The starting design was a nanobody of 117 residues, modelled against the strands and neighbouring loops and helices of an N-acetyltransferase from Candidatus Methanosuratincola. Every structure and outcome described here was computed, and none was measured.

Target sequence: MEVVNTGKAFTIRLSPRSSAELAYHTEMDLIFLDSTYVPKKFRGKGVGSRLVEAAISHAKENGLRVVPVCPFAAEYFKKHPEHNGMLAQ

Starting nanobody: QVQLAESGGGLVQPGGSLRLSCSASGGIDSFLVVGWYRQAPGKQRELVASIIWAGPDLTNYADSVKGRFTISRDNVEKRVYLEMNNLKPEDTAVYYCNAYRYGDSYWGQGTQVTVSS

A model of the two together, with the target as the first chain:
């Protein structure tokens, strides 16, 4: 499934009536991963991880460092220490 | 372990004002970013305002609160404030303080803000 960047969120259309979203904002050279929503029946299927991975790719392309504000994003970085170089200090 | 504490919530009439306060064990000034989030019943938690300690303070606001809310910090009292003016019923929510440093994000327990006549 394709991840779409709206300028305020990374989104995945899961069905005609369901989408997942990672809301973000940027300030200076930082991207803030503010909130993650995955509909209940699509949880546990890697949808949230795909959203965070899209945000990491976006950050790399744009010279941004990541602030994982939402708990899901924070947990993702803990489970994937290979991405620690992307974190804001 | 870091503990965040919010205060200043309550019941207020439309057009009223409240000031929320956030403190942290060990000092809120040890964090790179402090933010206020809110969650209304049945809705997702959303960013309200954030402040970045990057030498000069840099602030960011949700469009729905610009011009009405002000985030600030007090280095003497070691607190971060959210000054909320011209409150509307749609501002009714639980407000959470969030703080980030060194790859870790911390949340408070929340304080209820209710705007009702």
């Amino acid at each position: 499934m394709e991840v779409v960047n709206t300028g305020k969120a990374f989104t995945i259309r899961l069905s005609p009536r369901s989408s997942a979203e990672l809301a973000y904002h940027t300030e200076m050279d930082l991207i803030f991963l503010d909130s993650t929503y995955v509909p209940k029946k699509f949880r546990g299927k890697g949808v949230g991880s795909r959203l965070v991975e899209a945000a990491i790719s976006h950050a790399k392309e744009n010279g941004l460092r990541v602030v994982p504000v939402c708990p899901f994003a924070a947990e993702y970085f803990k489970k994937h220490p290979e991405h620690n170089g992307m974190l804001a200090q | 372990q870091v503990q965040l504490a919010e205060s200043g919530g309550g019941l207020v009439q439309p057009g009223g004002s409240l000031r929320l306060s956030c403190s942290a064990s060990g000092g809120i000034d040890s964090f790179l970013v402090v933010g206020w989030y809110r969650q209304a019943p049945g809705k997702q938690r959303e960013l309200v305002a954030s402040i970045i300690w990057a030498g000069p303070d840099l602030t960011n606001y949700a469009d729905s609160v610009k011009g009405r809310f002000t985030i600030s910090r007090d280095n003497v009292e070691k607190r971060v404030y959210l000054e909320m003016n011209n409150l509307k019923p749609e501002d009714t929510a639980v407000y959470y303080c969030n703080a980030y440093r060194y790859g870790d994000s911390y949340w408070g327990q929340g304080t209820q803000v209710t705007v009702s006549s």

Residues are numbered sequentially along each chain, without an antibody scheme. The nanobody used its framework as well as its loops: its Y37 hydrogen-bonded to target D34, while its Q44, L47 and W107 rested against the target's own Y37, H25 and the V69/P71 pair, respectively. CDR1 and CDR2 covered target E27, M28 and F32. CDR3 ran along target V67 to V69 and reached A88, with binder D104 forming a salt bridge to target K78.

The first step was I52L in CDR2, where the isoleucine lay against target E27 and F32. Predicted affinity increased, and the variant became the current lead. The leucine met target M28 and L30 instead, so moving the branch point outward probably let it reach a more uniformly hydrophobic patch.

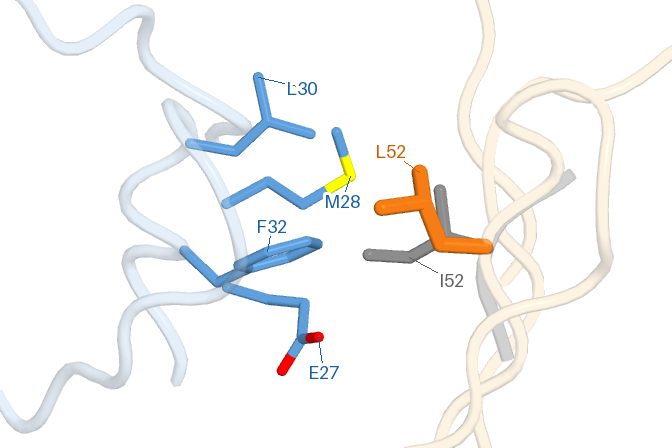
I52L, with the old side chain in gray, the new one in orange and target E27, M28, L30 and F32 in blue. Throughout, dashed lines are the polar contacts of just the one model drawn; the text goes by what most predictions agree on, which may be fewer bonds.

Next came V33W, replacing a CDR1 valine in contact with target F32. The modelled interaction got much weaker, and valine stayed. The variant could not be placed reliably on the target, plausibly because an indole was too large for the space a valine had filled.

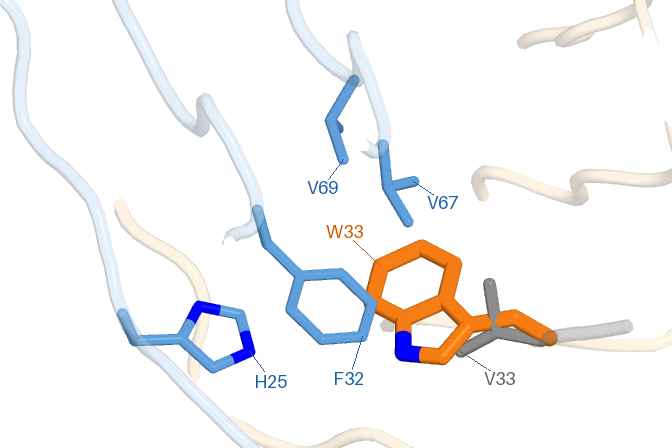
V33W laid onto the earlier pose, with target H25, F32, V67 and V69.

In CDR3, G103D gave a side chain to a glycine that only grazed target K78, L87 and A88. This was predicted to be severely damaging. The aspartate made no salt bridge with K78, and binder R45, L52 and A54 lost contacts with target S35, L30 and M28, although binder N60 gained one with target H25. The loop may have needed glycine's flexibility.

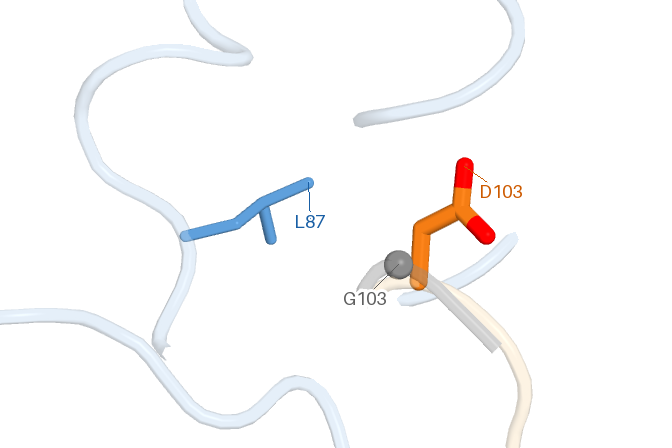
G103D beside target L87.

Binder S105, also in CDR3, hydrogen-bonded to the backbone of target V69. With S105N, predicted affinity decreased. The asparagine bonded to the backbone of target P68 and leaned on V69, while binder W107 lost its own hydrogen bond to the V69 backbone. The longer side chain apparently fitted this stretch of main chain less well.

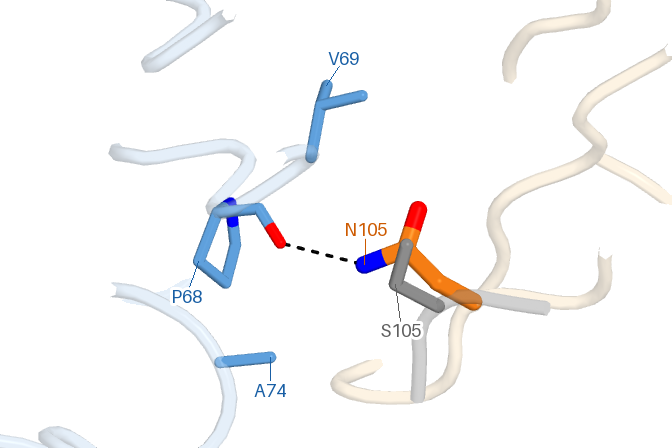
S105N with target P68, V69 and A74.

L52G removed the CDR2 side chain resting on target M28 and L30. The modelled interaction became far weaker. Glycine made no lasting contact, and nearby binder A54 also came away from M28, which suggests that covering this hydrophobic patch mattered.

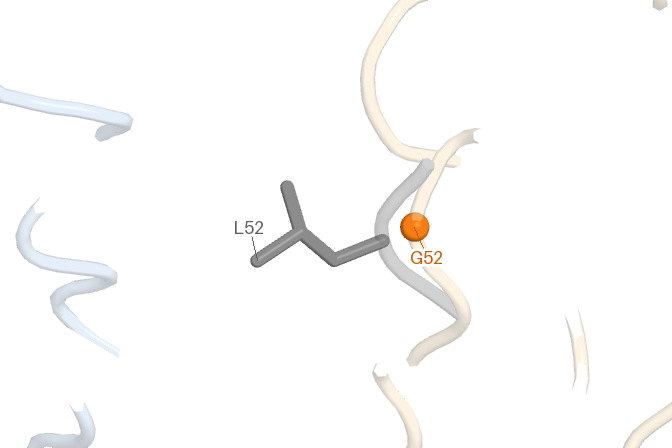
L52G, with the old binder laid onto the new pose and no target residue near enough to draw.

The following step, I28V, shortened a CDR1 residue that had no persistent contact with the target. Predicted affinity fell sharply. Valine made no such contact either, but binder A54 lost target M28 and binder W107 lost its bond to the target V69 backbone. The local contacts do not explain so large an effect; a change in the support of CDR1 is one possibility.

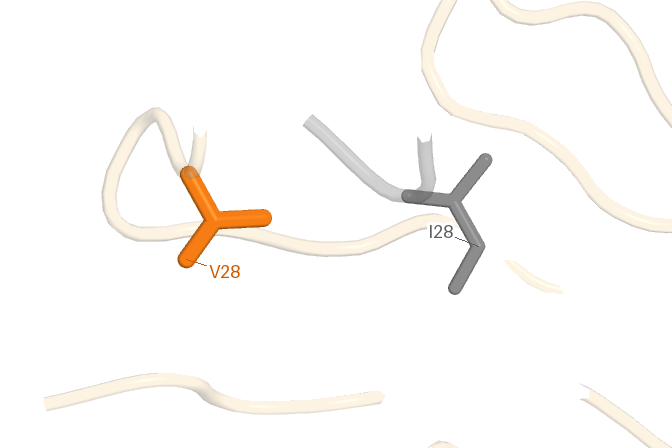
I28V, with the old binder superposed on the new pose and no target residue within drawing range.

At the base of CDR3, N98I replaced an asparagine that just brushed target V69. The replacement was predicted to be damaging. Isoleucine did settle against V69, but the hydrogen bonds from binder S105 to that residue and from the binder R45 backbone to target S35 disappeared, and binder L47 shifted from target H25 to D34. The added packing seems not to have repaid those losses.

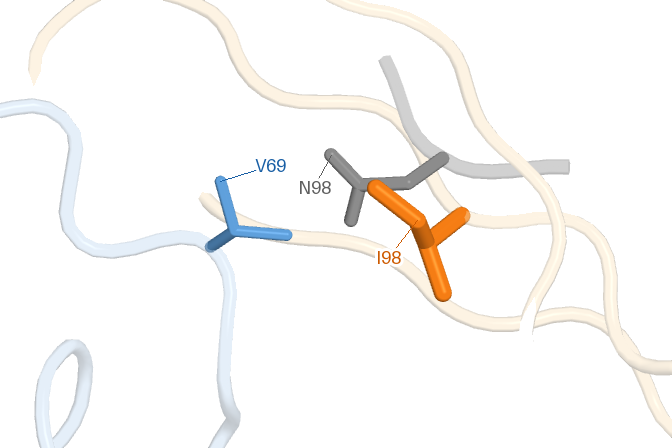
N98I next to target V69.

S105L exchanged the serine bonded to the target V69 backbone for a hydrophobic residue. The modelled interaction weakened. Leucine reached target A74 but could not supply the hydrogen bond, and binder Y37 moved its own bond from the side chain of target D34 to the backbone. Together with S105N, this pointed to a preference for a small hydroxyl group here.

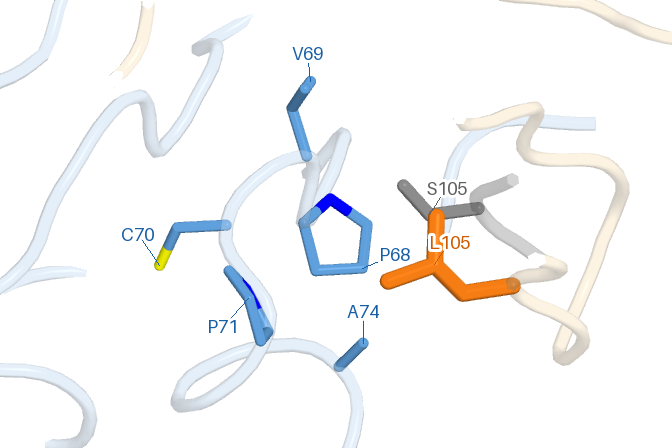
S105L among target P68, V69, C70, P71 and A74.

Y100F took the hydroxyl off a CDR3 tyrosine that lay across target V67, P68 and A88 and hydrogen-bonded to the A88 backbone. Predicted affinity went down. Phenylalanine kept the packing without the bond, making the hydroxyl the likely difference, though contacts also shifted elsewhere, including that between binder Y102 and target Q89.

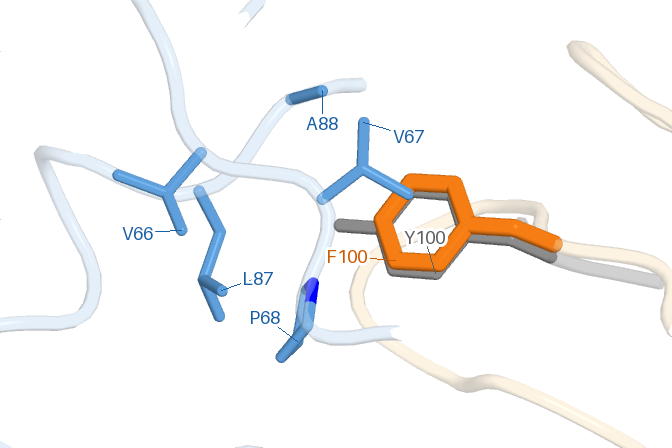
Y100F with target V66, V67, P68, L87 and A88.

Back in CDR2, L52D put a carboxylate where leucine touched target M28 and L30. This was predicted to be highly damaging, and no dependable pose emerged. A charge would probably be costly to bury against those nonpolar side chains, particularly with target E27 close by.

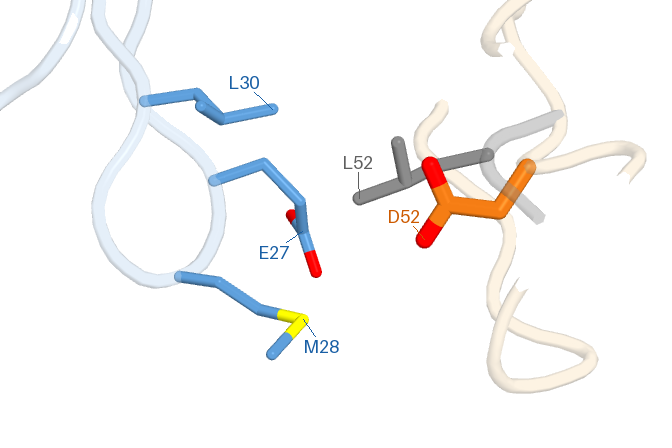
L52D laid onto the earlier pose, with target E27, M28 and L30.

Y100K replaced the tyrosine spanning target V67, P68 and A88 with a flexible, charged chain. The modelled interaction was much weaker, and the binder's position became uncertain. Presumably lysine could reproduce neither the ring's broad surface nor its precise placement of a hydrogen-bond donor.

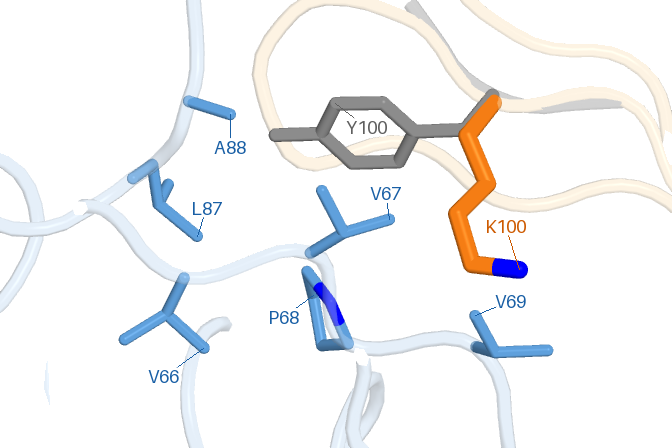
Y100K overlaid on the earlier pose, with target V66, V67, P68, V69, L87 and A88.

In CDR1, L32E changed a leucine that made only glancing contact with target L30, A88 and Q89. Predicted affinity decreased greatly, even though the glutamate packed against Q89. That residue ends the modelled target chain, so repulsion from the terminal carboxylate is conceivable, as is a loss of hydrophobic support for the binder's loop.

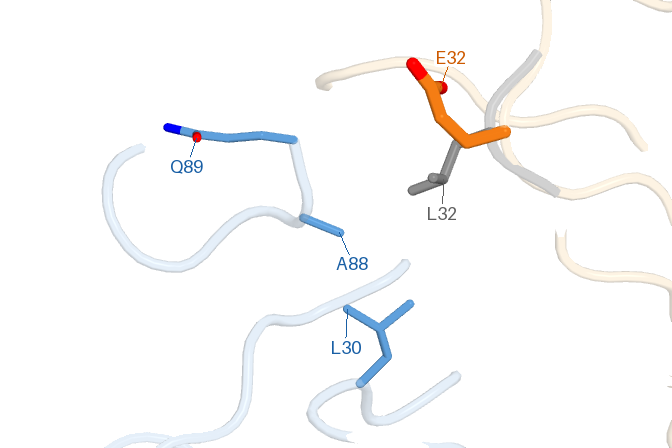
L32E near target L30, A88 and Q89.

Y102L replaced a CDR3 tyrosine resting on target L87 and Q89. It was predicted to be tolerated, with no real change, and the current lead kept its tyrosine. Leucine only skimmed Q89, which implies that the ring's packing had contributed little overall.

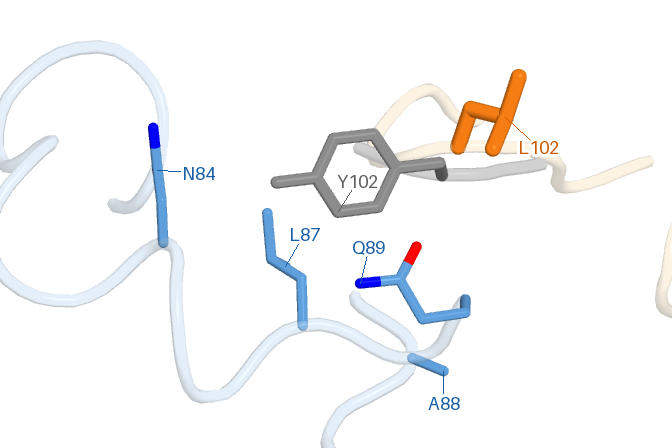
Y102L with target N84, L87, A88 and Q89.

Y102R exchanged the same tyrosine, against target L87 and Q89, for a positively charged residue. The modelled interaction got stronger, and I52L+Y102R became the current lead. Arginine touched target A88 and Q89 only lightly, so direct contacts do not account for the gain. Attraction to the target's terminal carboxylate could, although no salt bridge was seen.

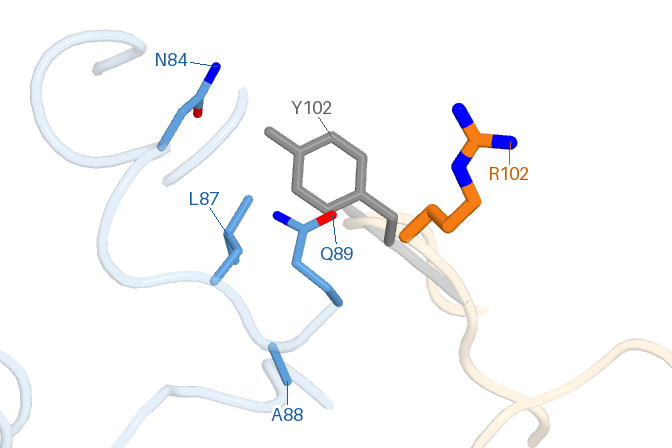
Y102R with target N84, L87, A88 and Q89.

G55F introduced a ring at a CDR2 glycine that had no regular partner on the target. The replacement was predicted to be advantageous and joined the current lead. Phenylalanine itself merely brushed target M28, but new hydrogen bonds linked binder S50 to target H25, binder N60 to target E27, and the backbones of binder R102 and target Q89. Meanwhile binder L52 left target E27 and L30, and binder A54 left M28. The benefit may therefore have come from a resettling of the interface.

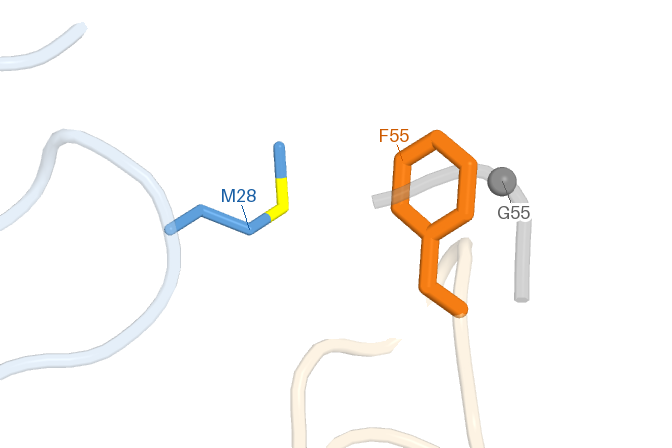
G55F beside target M28, with the old binder laid onto the new pose.

S50L then replaced the CDR2 serine that now hydrogen-bonded to target H25. Predicted affinity dropped steeply, and the complex had no well-defined arrangement. A leucine side chain cannot make that bond and probably crowded the site as well.

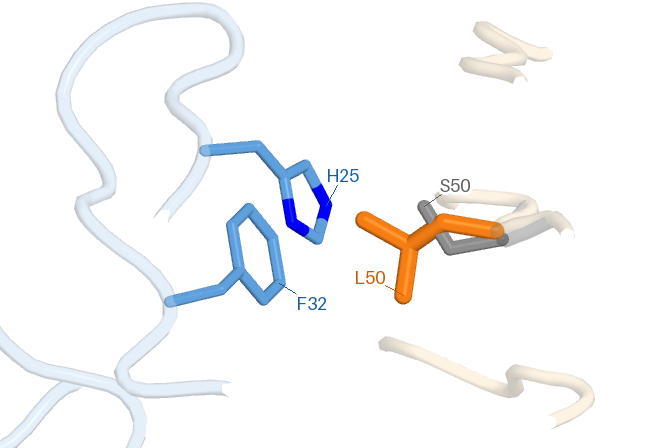
S50L laid onto the earlier pose, with target H25 and F32.

Y100T put a short, branched residue in place of the tyrosine that covered target V67, P68 and A88. It was predicted to be very damaging, leaving no trustworthy pose. Threonine has a hydroxyl, but was presumably too short to cover that surface or reach the A88 backbone.

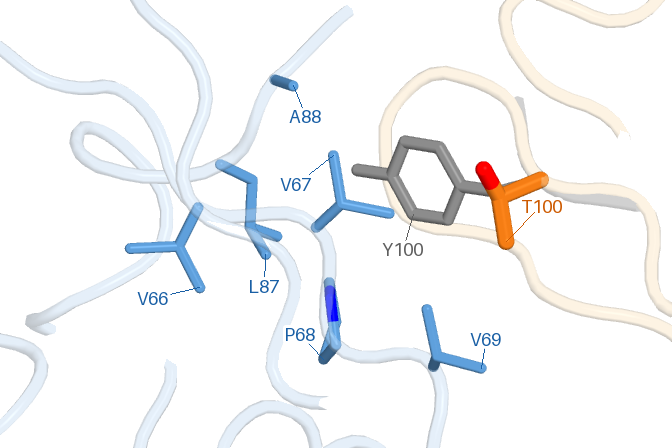
Y100T overlaid on the earlier pose, with target V66, V67, P68, V69, L87 and A88.

Y100F was tried again in the updated lead, where the tyrosine still packed as before and bonded to the target A88 backbone. The modelled interaction got weaker. The ring stayed on target V67, P68 and A88, and binder G103 gained a main-chain hydrogen bond with A88, which apparently did not make up for the missing hydroxyl.

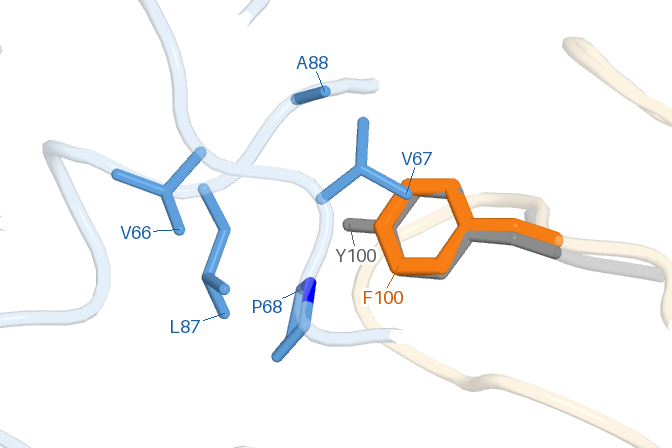
Y100F in the updated lead, with target V66, V67, P68, L87 and A88.

R102F replaced the arginine whose backbone was hydrogen-bonded to that of target Q89. Predicted affinity decreased by a large margin. Phenylalanine kept only a faint contact with Q89, binder Y37 traded its hold on the target D34 side chain for a backbone bond, and binder L47 left target H25. Losing the charge may have contributed, but uncharged tyrosine and leucine had trailed arginine by less in an earlier lead, so the disturbed framework contacts may also have mattered.

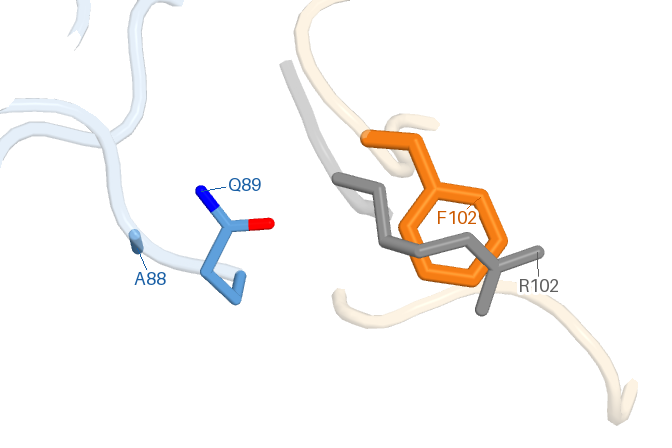
R102F near target A88 and Q89.

The best design overall was I52L+G55F+Y102R, which had a confidently modelled interface and a far stronger predicted interaction than the starting nanobody.

Final sequence: QVQLAESGGGLVQPGGSLRLSCSASGGIDSFLVVGWYRQAPGKQRELVASILWAFPDLTNYADSVKGRFTISRDNVEKRVYLEMNNLKPEDTAVYYCNAYRRGDSYWGQGTQVTVSS

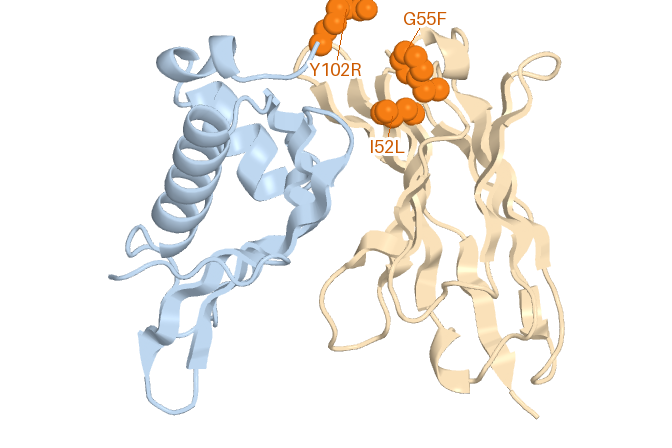
The whole final complex, with the target in pale blue, the binder in pale orange and the side chains changed by I52L+G55F+Y102R as orange spheres.

For this target, the predictions favored a CDR3 that combined packing with hydrogen bonds to exposed backbone. That meant tyrosine at binder position 100, with its ring on target V67 and P68 and its hydroxyl at A88, and serine at binder position 105 for the target V69 backbone. Arginine was the preferred residue at binder position 102, near the end of the target chain. In CDR2, they favored leucine at 52 and phenylalanine at 55 near target M28, and serine at 50 facing target H25, while in CDR1 a compact valine at 33 suited target F32.

The final model also included binder Y37 on target D34, binder L47 and N60 on target H25, binder W107 on target V69, and salt bridges from binder D63 and D104 to target K8 and K78, though none of these positions was tested by replacement. The predictions argued against bulk at binder positions 33 and 50, acidic residues at 32, 52 and 103, glycine at 52, phenylalanine at 102, and losing either the ring or the hydroxyl at 100. They also favored leaving binder I28 and N98 alone, despite how little either touched the target.